Substitutions in a minibinder against bacterial MraZ

The surface that the binder covered on MraZ, a bacterial transcriptional regulator, was made of strands and loops bordered by helices, with nonpolar side chains lying among polar and charged ones. The binder was a helical protein of 75 residues. All structures were computed, and every effect on binding was a prediction from the modelled interface, never a measurement.

Target sequence: MLFVGTHEHSLDEKGRVVLPAKFRSRFSAEAFISPAANCIAIYTPEAFAEMVSRLQVQVQDGSVEPKVLRRLAASSDEQRIDSQGRLSIPQRLRDFASLENEALLCGAITHIEIWNPDDWEGMAEDLDRSLADTFWQGGGI

Starting binder: MKSFEEEYEEVLEEAAEVLAELMSKPGIDASILDEYSLYFIYFQYKLERGYPGEEILEDFKSVLRQMEEVLEENQ

Each round was compared with the reference, meaning the best design up to that point. Substitutions always refer to the binder.

Round 1. With phenylalanine in place of Leu12, in the first helix, the binder was predicted to underperform the reference. The leucine had rested against target Ile109, and the ring kept that contact while also reaching target Val4. The extra contact did not help, perhaps because a rigid ring fitted less comfortably there.

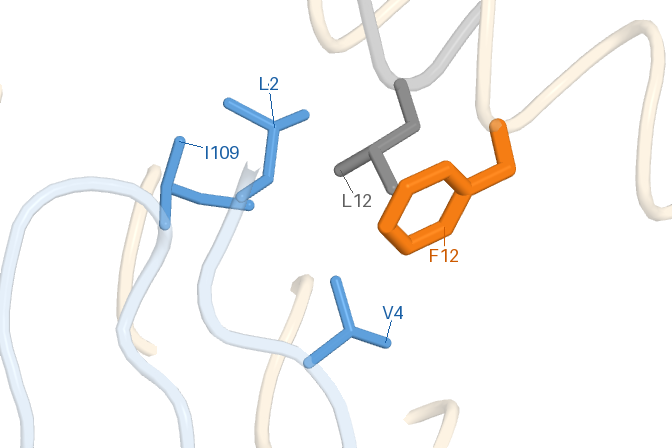
Phenylalanine in place of Leu12 near target Leu2, Val4 and Ile109, with the old side chain gray, the new one orange and target residues blue. The close-ups each come from a single predicted structure, whose polar contacts are dashed; some don't hold up in repeat predictions, and the text doesn't count them.

Round 2. The computed verdict on tyrosine in place of Leu12 was much weaker binding. No reliable bound arrangement emerged, so there were no new contacts to inspect. Tyrosine has the bulk of phenylalanine plus a hydroxyl, which may have been poorly suited to the nonpolar surroundings of target Ile109.

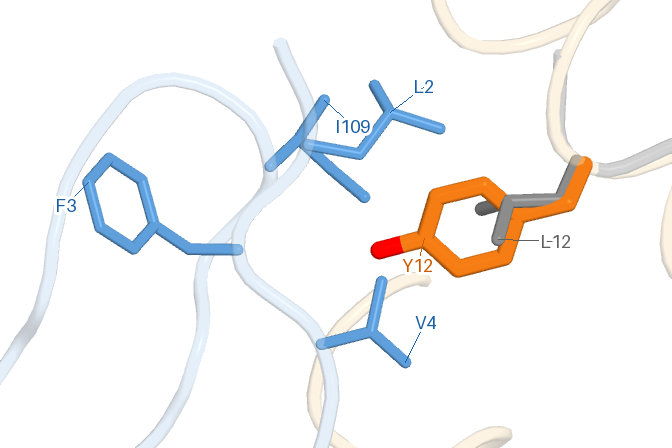
Tyrosine in place of Leu12, laid onto the earlier design's pose, near target Leu2, Phe3, Val4 and Ile109.

Round 3. For the variant with leucine in place of Gln44, in the second helix, predicted affinity declined. Both side chains lay against target Val4 and Gly5, and some new packing even appeared elsewhere. The contacts left the loss unexplained, though a polar amide may suit the exposed backbone of a glycine better than leucine does.

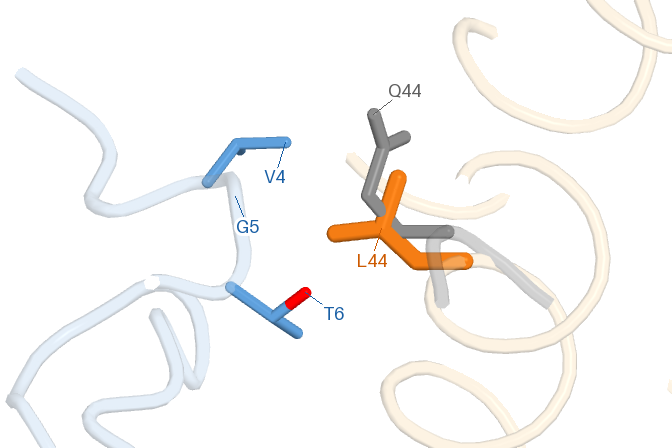
Leucine in place of Gln44, beside target Val4, Gly5 and Thr6.

Round 4. In silico, aspartate in place of Glu48, further along that helix, lowered affinity. The glutamate had hydrogen bonded to the side chain and backbone of target Thr6 while touching Gly5. Aspartate kept the bonds but lost the Gly5 contact, suggesting that the same charge on a shorter arm covered the site less well.

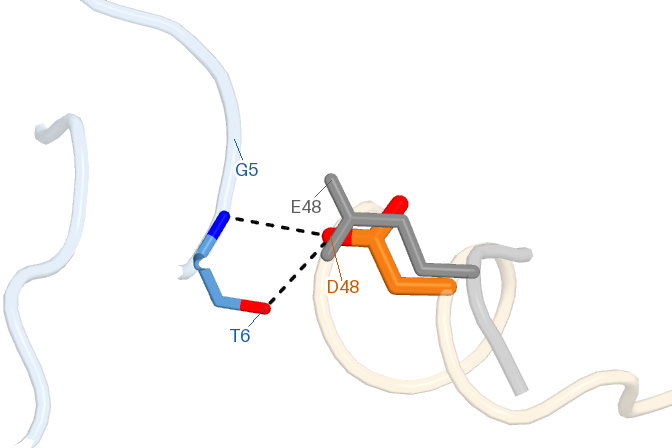
Aspartate in place of Glu48, beside target Gly5 and Thr6.

Round 5. Following a combination of isoleucine in place of Leu38, glutamine in place of Lys46 and threonine in place of Ser62, the binder was predicted to bind less tightly. Position 38, in the second helix, still met target Trp115, Met123 and Leu127. Position 46 still only grazed target Asp128, and position 62, in the third helix, remained without a lasting contact. Altered branching or the lost positive charge could have mattered, but the effects could not be separated.

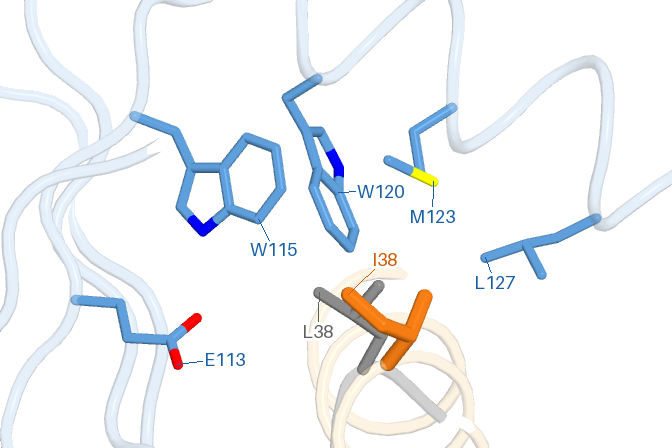
Isoleucine in place of Leu38, among target Trp115, Trp120, Met123 and Leu127.

Round 6. With tryptophan in place of Phe43, the binder was expected to bind far less tightly. The phenylalanine had leaned from the second helix onto target Leu131, whereas the variant could not be placed on the target with confidence. The larger indole may have been too bulky for that spot.

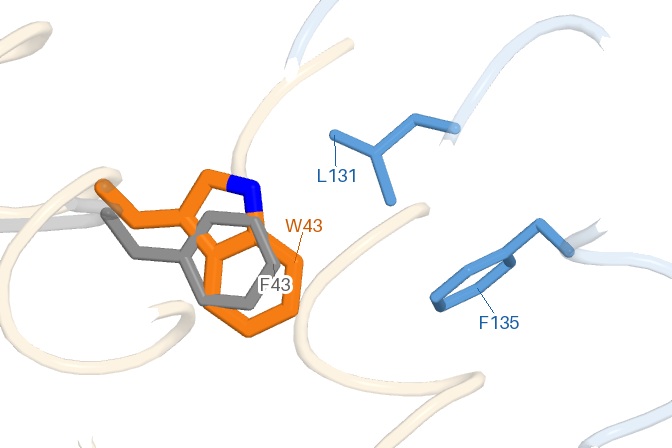
Tryptophan in place of Phe43, near target Leu131 and Phe135.

Round 7. Carrying histidine in place of Ile41, the binder was predicted to fall far short of the reference. The isoleucine, in the middle of the second helix, had nestled against target Cys106, Ala108 and Trp120. Histidine gave no dependable complex, plausibly because a flat, polar ring was a poor match for this nonpolar patch.

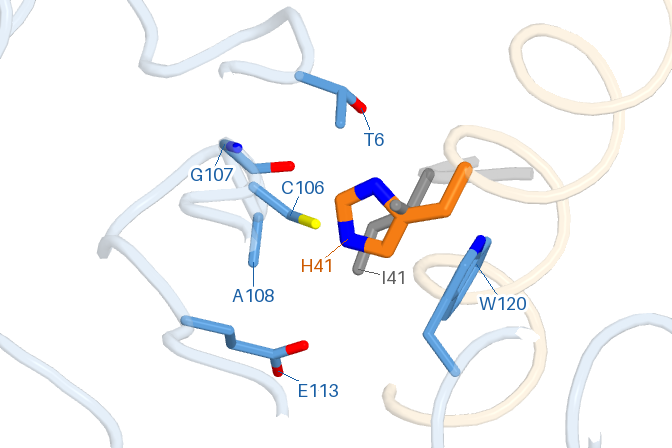
Histidine in place of Ile41, near target Cys106, Gly107, Ala108 and Trp120.

Round 8. The modelled verdict on tyrosine in place of Met23, in the first helix, was improved binding. The methionine had made a backbone hydrogen bond to target Arg54, and the tyrosine packed against that arginine instead, while binder Gln44 slipped off target Gly5. Aromatic rings often lie favorably along arginine side chains, which could account for the gain. This variant became the reference.

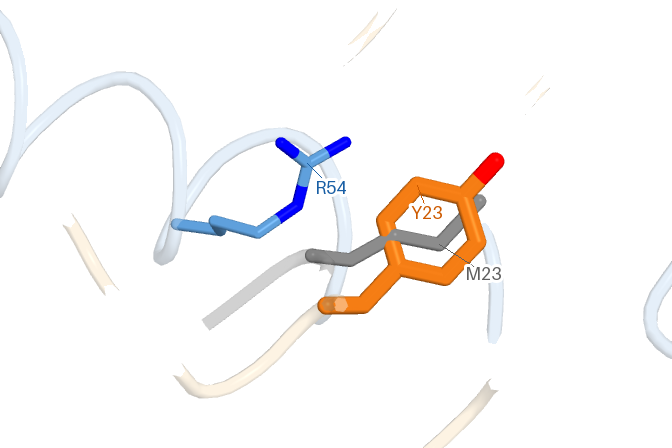
Tyrosine in place of Met23, beside target Arg54.

Round 9. For the variant with proline in place of Asp29, in the loop after the first helix, predicted affinity held about steady. The aspartate had no persistent contact, and the proline just brushed target Gln58, to which binder Ile28 gained a backbone hydrogen bond. These and other small shifts brought no clear benefit, so the proline was not kept.

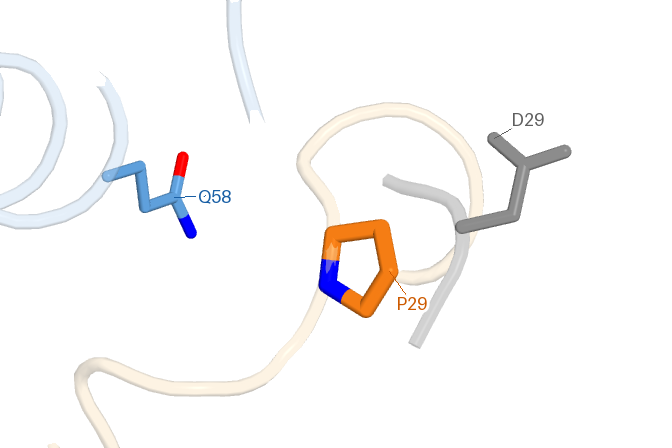
Proline in place of Asp29, near target Gln58.

Round 10. In silico, valine in place of Ile28 left affinity essentially unaltered. Neither residue held a contact from this loop position, so trimming one carbon probably changed little that the target could sense. The reference stayed as it was.

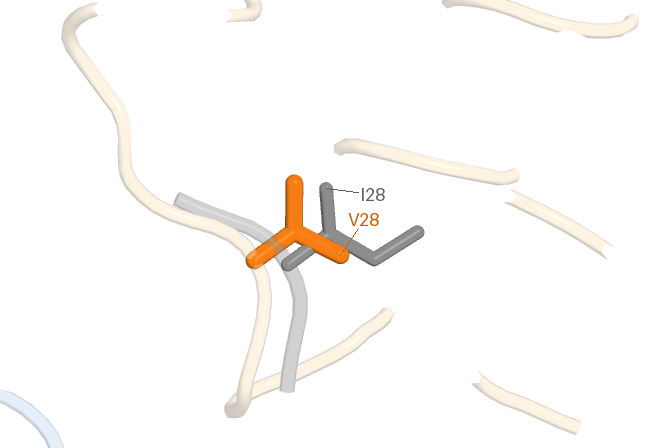
Valine in place of Ile28, with no target residue close enough to be drawn.

Round 11. Given methionine in place of Ser62, the binder was predicted to bind about as tightly as the reference. In the reference, the serine now touched target Phe135, and the longer methionine reached Leu131 as well. Extra nonpolar contact from the third helix apparently counted for little, and it was not carried forward.

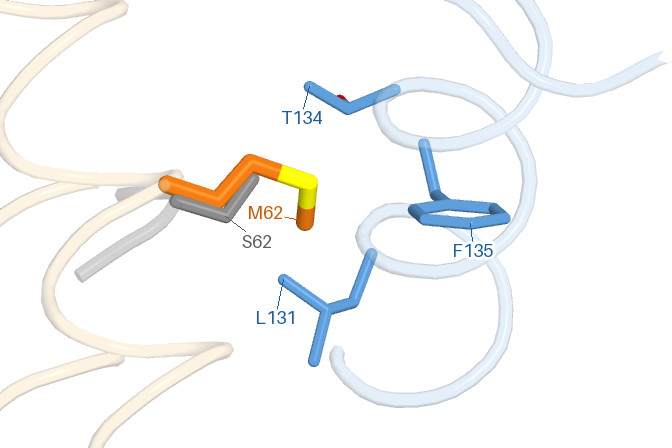
Methionine in place of Ser62, near target Leu131, Thr134 and Phe135.

Round 12. With glutamine in place of Arg49, late in the second helix, the binder was expected to bind much less tightly. The arginine had formed a salt bridge with target Glu8 and a hydrogen bond to Thr6. The shorter, neutral glutamine held neither, which pointed to charge and reach as the likely requirements.

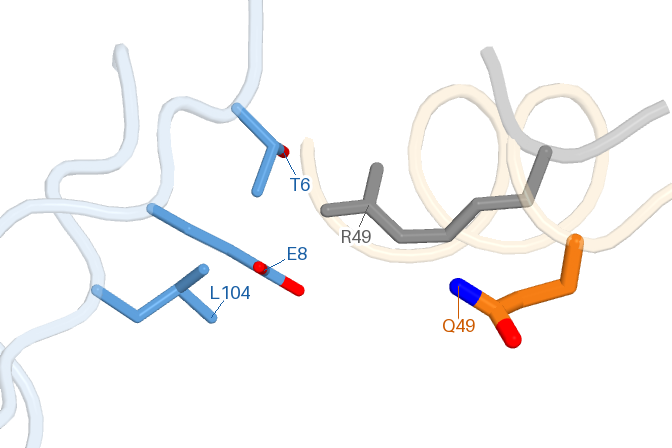
Glutamine in place of Arg49, near target Thr6, Glu8 and Leu104.

Round 13. With histidine in place of Leu38, arginine in place of Gln44 and glutamine in place of Glu48, the binder was predicted to trail the reference badly. The original residues had engaged target Met123 and Leu127, Val4, and Gly5 and Thr6, respectively. The variant had no trustworthy pose. A polar ring at a greasy site and a shift toward positive charge were both plausible causes, but neither was tested alone.

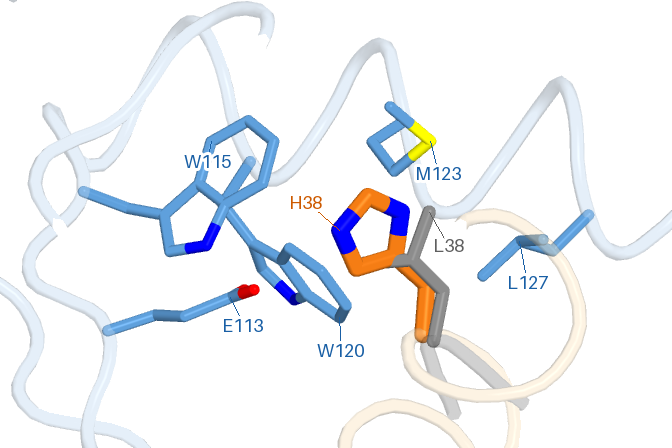
Histidine in place of Leu38, near target Trp115, Trp120, Met123 and Leu127.

Round 14. The computed verdict on leucine in place of Ile41, aspartate in place of Phe43 and proline in place of Glu48 was sharply worsened binding. No convincing complex was found. The substitutions had reshaped the side chain facing target Cys106, Ala108 and Trp120, put a charge where a ring had met Leu131, and swapped a partner of Thr6 for a helix breaker. Any of these might have contributed.

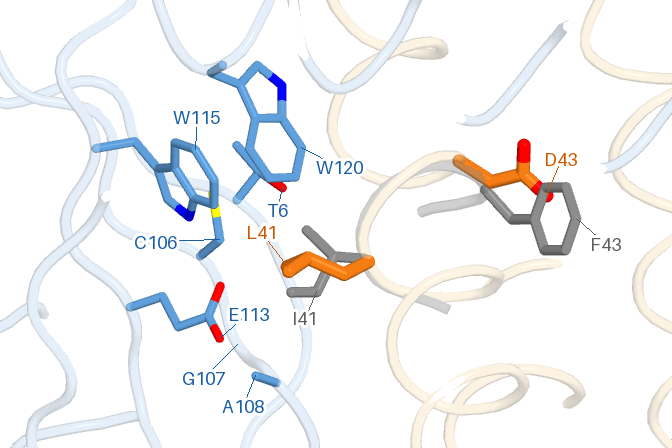
Leucine in place of Ile41 and aspartate in place of Phe43, with target Cys106, Ala108, Trp115 and Trp120 among the residues drawn.

Round 15. For the variant with glutamate in place of Tyr23, tryptophan in place of Tyr45 and tyrosine in place of Glu48, predicted affinity improved. Position 23 left target Arg54 and only skimmed Ile109 and Thr110. In the second helix, position 45 kept target Leu104 and Trp120 but exchanged Thr6 for Glu121 and Ala124. Tyr48 gave up the glutamate's bonds to target Thr6, lying against Thr6 and Glu8 and hydrogen bonding to the latter. Binder Arg49 let go of both those residues, while Gln44 gained a bond to the backbone of target Gly107. The larger rings may have covered the surface better, though no single substitution could be credited. All three entered the new reference.

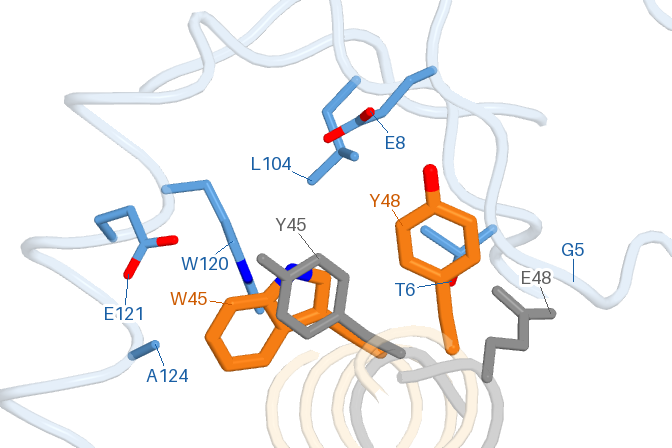
Tryptophan in place of Tyr45 and tyrosine in place of Glu48, near target Thr6, Glu8, Leu104, Trp120, Glu121 and Ala124.

Round 16. In silico, glutamine in place of Leu38 lowered affinity greatly. The leucine had packed against target Trp120, Met123 and Leu127. Glutamine lost Trp120, and binder Leu19, Ala20 and Phe40 lost contacts too, despite some gains elsewhere. Burying an amide among nonpolar side chains was the likely cost.

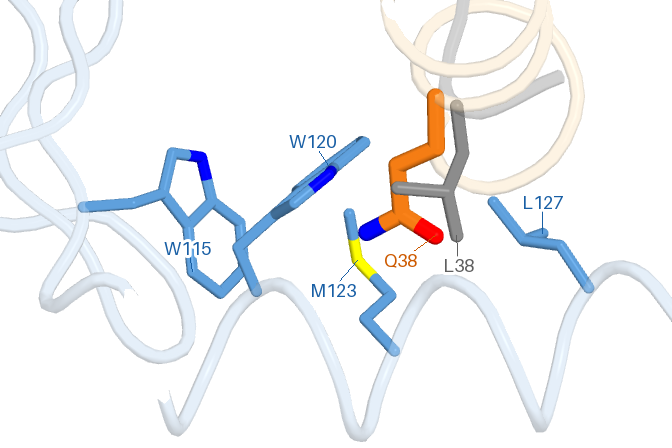
Glutamine in place of Leu38, among target Trp115, Trp120, Met123 and Leu127.

Round 17. Following the substitution of tyrosine in place of Glu23, the binder was predicted to bind more tightly. Where glutamate had hardly reached target Ile109 and Thr110, the ring settled against both, and the position made a backbone hydrogen bond to Arg54. Binder Leu33 also met target Arg54, although Trp45 lost target Leu104. This suggested that the gain in round 15 had come despite the glutamate. The tyrosine was kept.

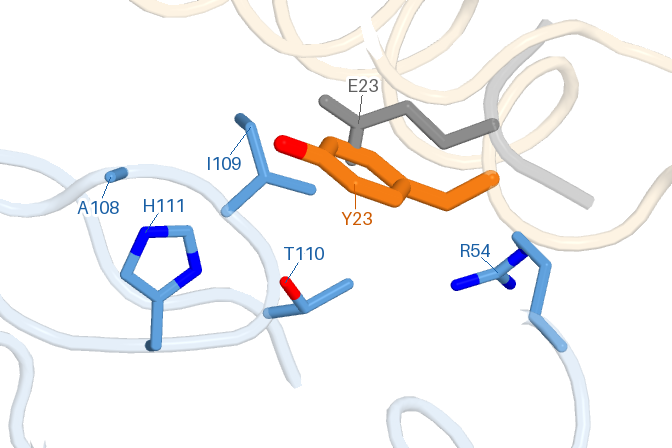
Tyrosine in place of Glu23, near target Arg54, Ile109 and Thr110.

That last variant was the best overall, with a confidently modelled interface and far better predicted binding than the start. It carried tyrosine in place of Met23, tryptophan in place of Tyr45 and tyrosine in place of Glu48.

Final binder: MKSFEEEYEEVLEEAAEVLAELYSKPGIDASILDEYSLYFIYFQWKLYRGYPGEEILEDFKSVLRQMEEVLEENQ

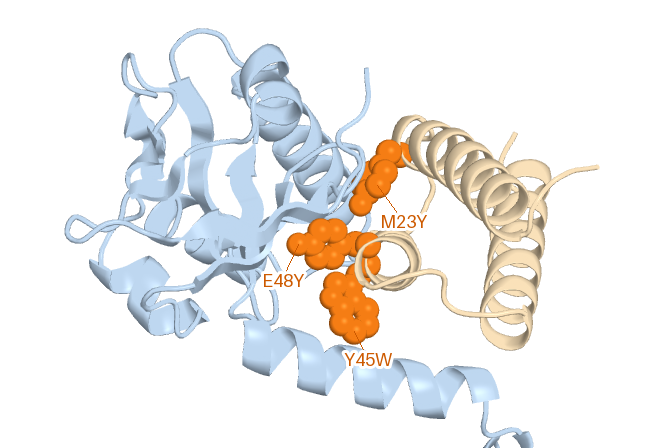
The whole final complex, with the target pale blue, the binder pale orange and the side chains that differ from the start as orange spheres.

The predictions favored an interface carried by the binder's second helix. Its nonpolar core was Leu38 against target Trp115, Trp120, Met123 and Leu127, Ile41 against Cys106, Ala108 and Trp120, and Phe43 against Leu131. Binder Tyr39, Phe40 and Tyr42 extended that packing but were never varied. Around the core, the predictions preferred Gln44 beside the backbone of target Gly5 and Gly107, and a long, positive Arg49, which finally paired with target Glu121. They also favored tyrosine at 23, near target Arg54 and Ile109, and Trp45 with Tyr48, over target Trp120 and Glu8, though that pair was only tested together.

The predictions argued against polar side chains at 38 or 41, aromatic rings at 12, tryptophan at 43, leucine at 44, aspartate at 48 and glutamine at 49. The substitutions tried alone at 28, 29 and 62 made little difference, and an added contact did not by itself mean better predicted binding.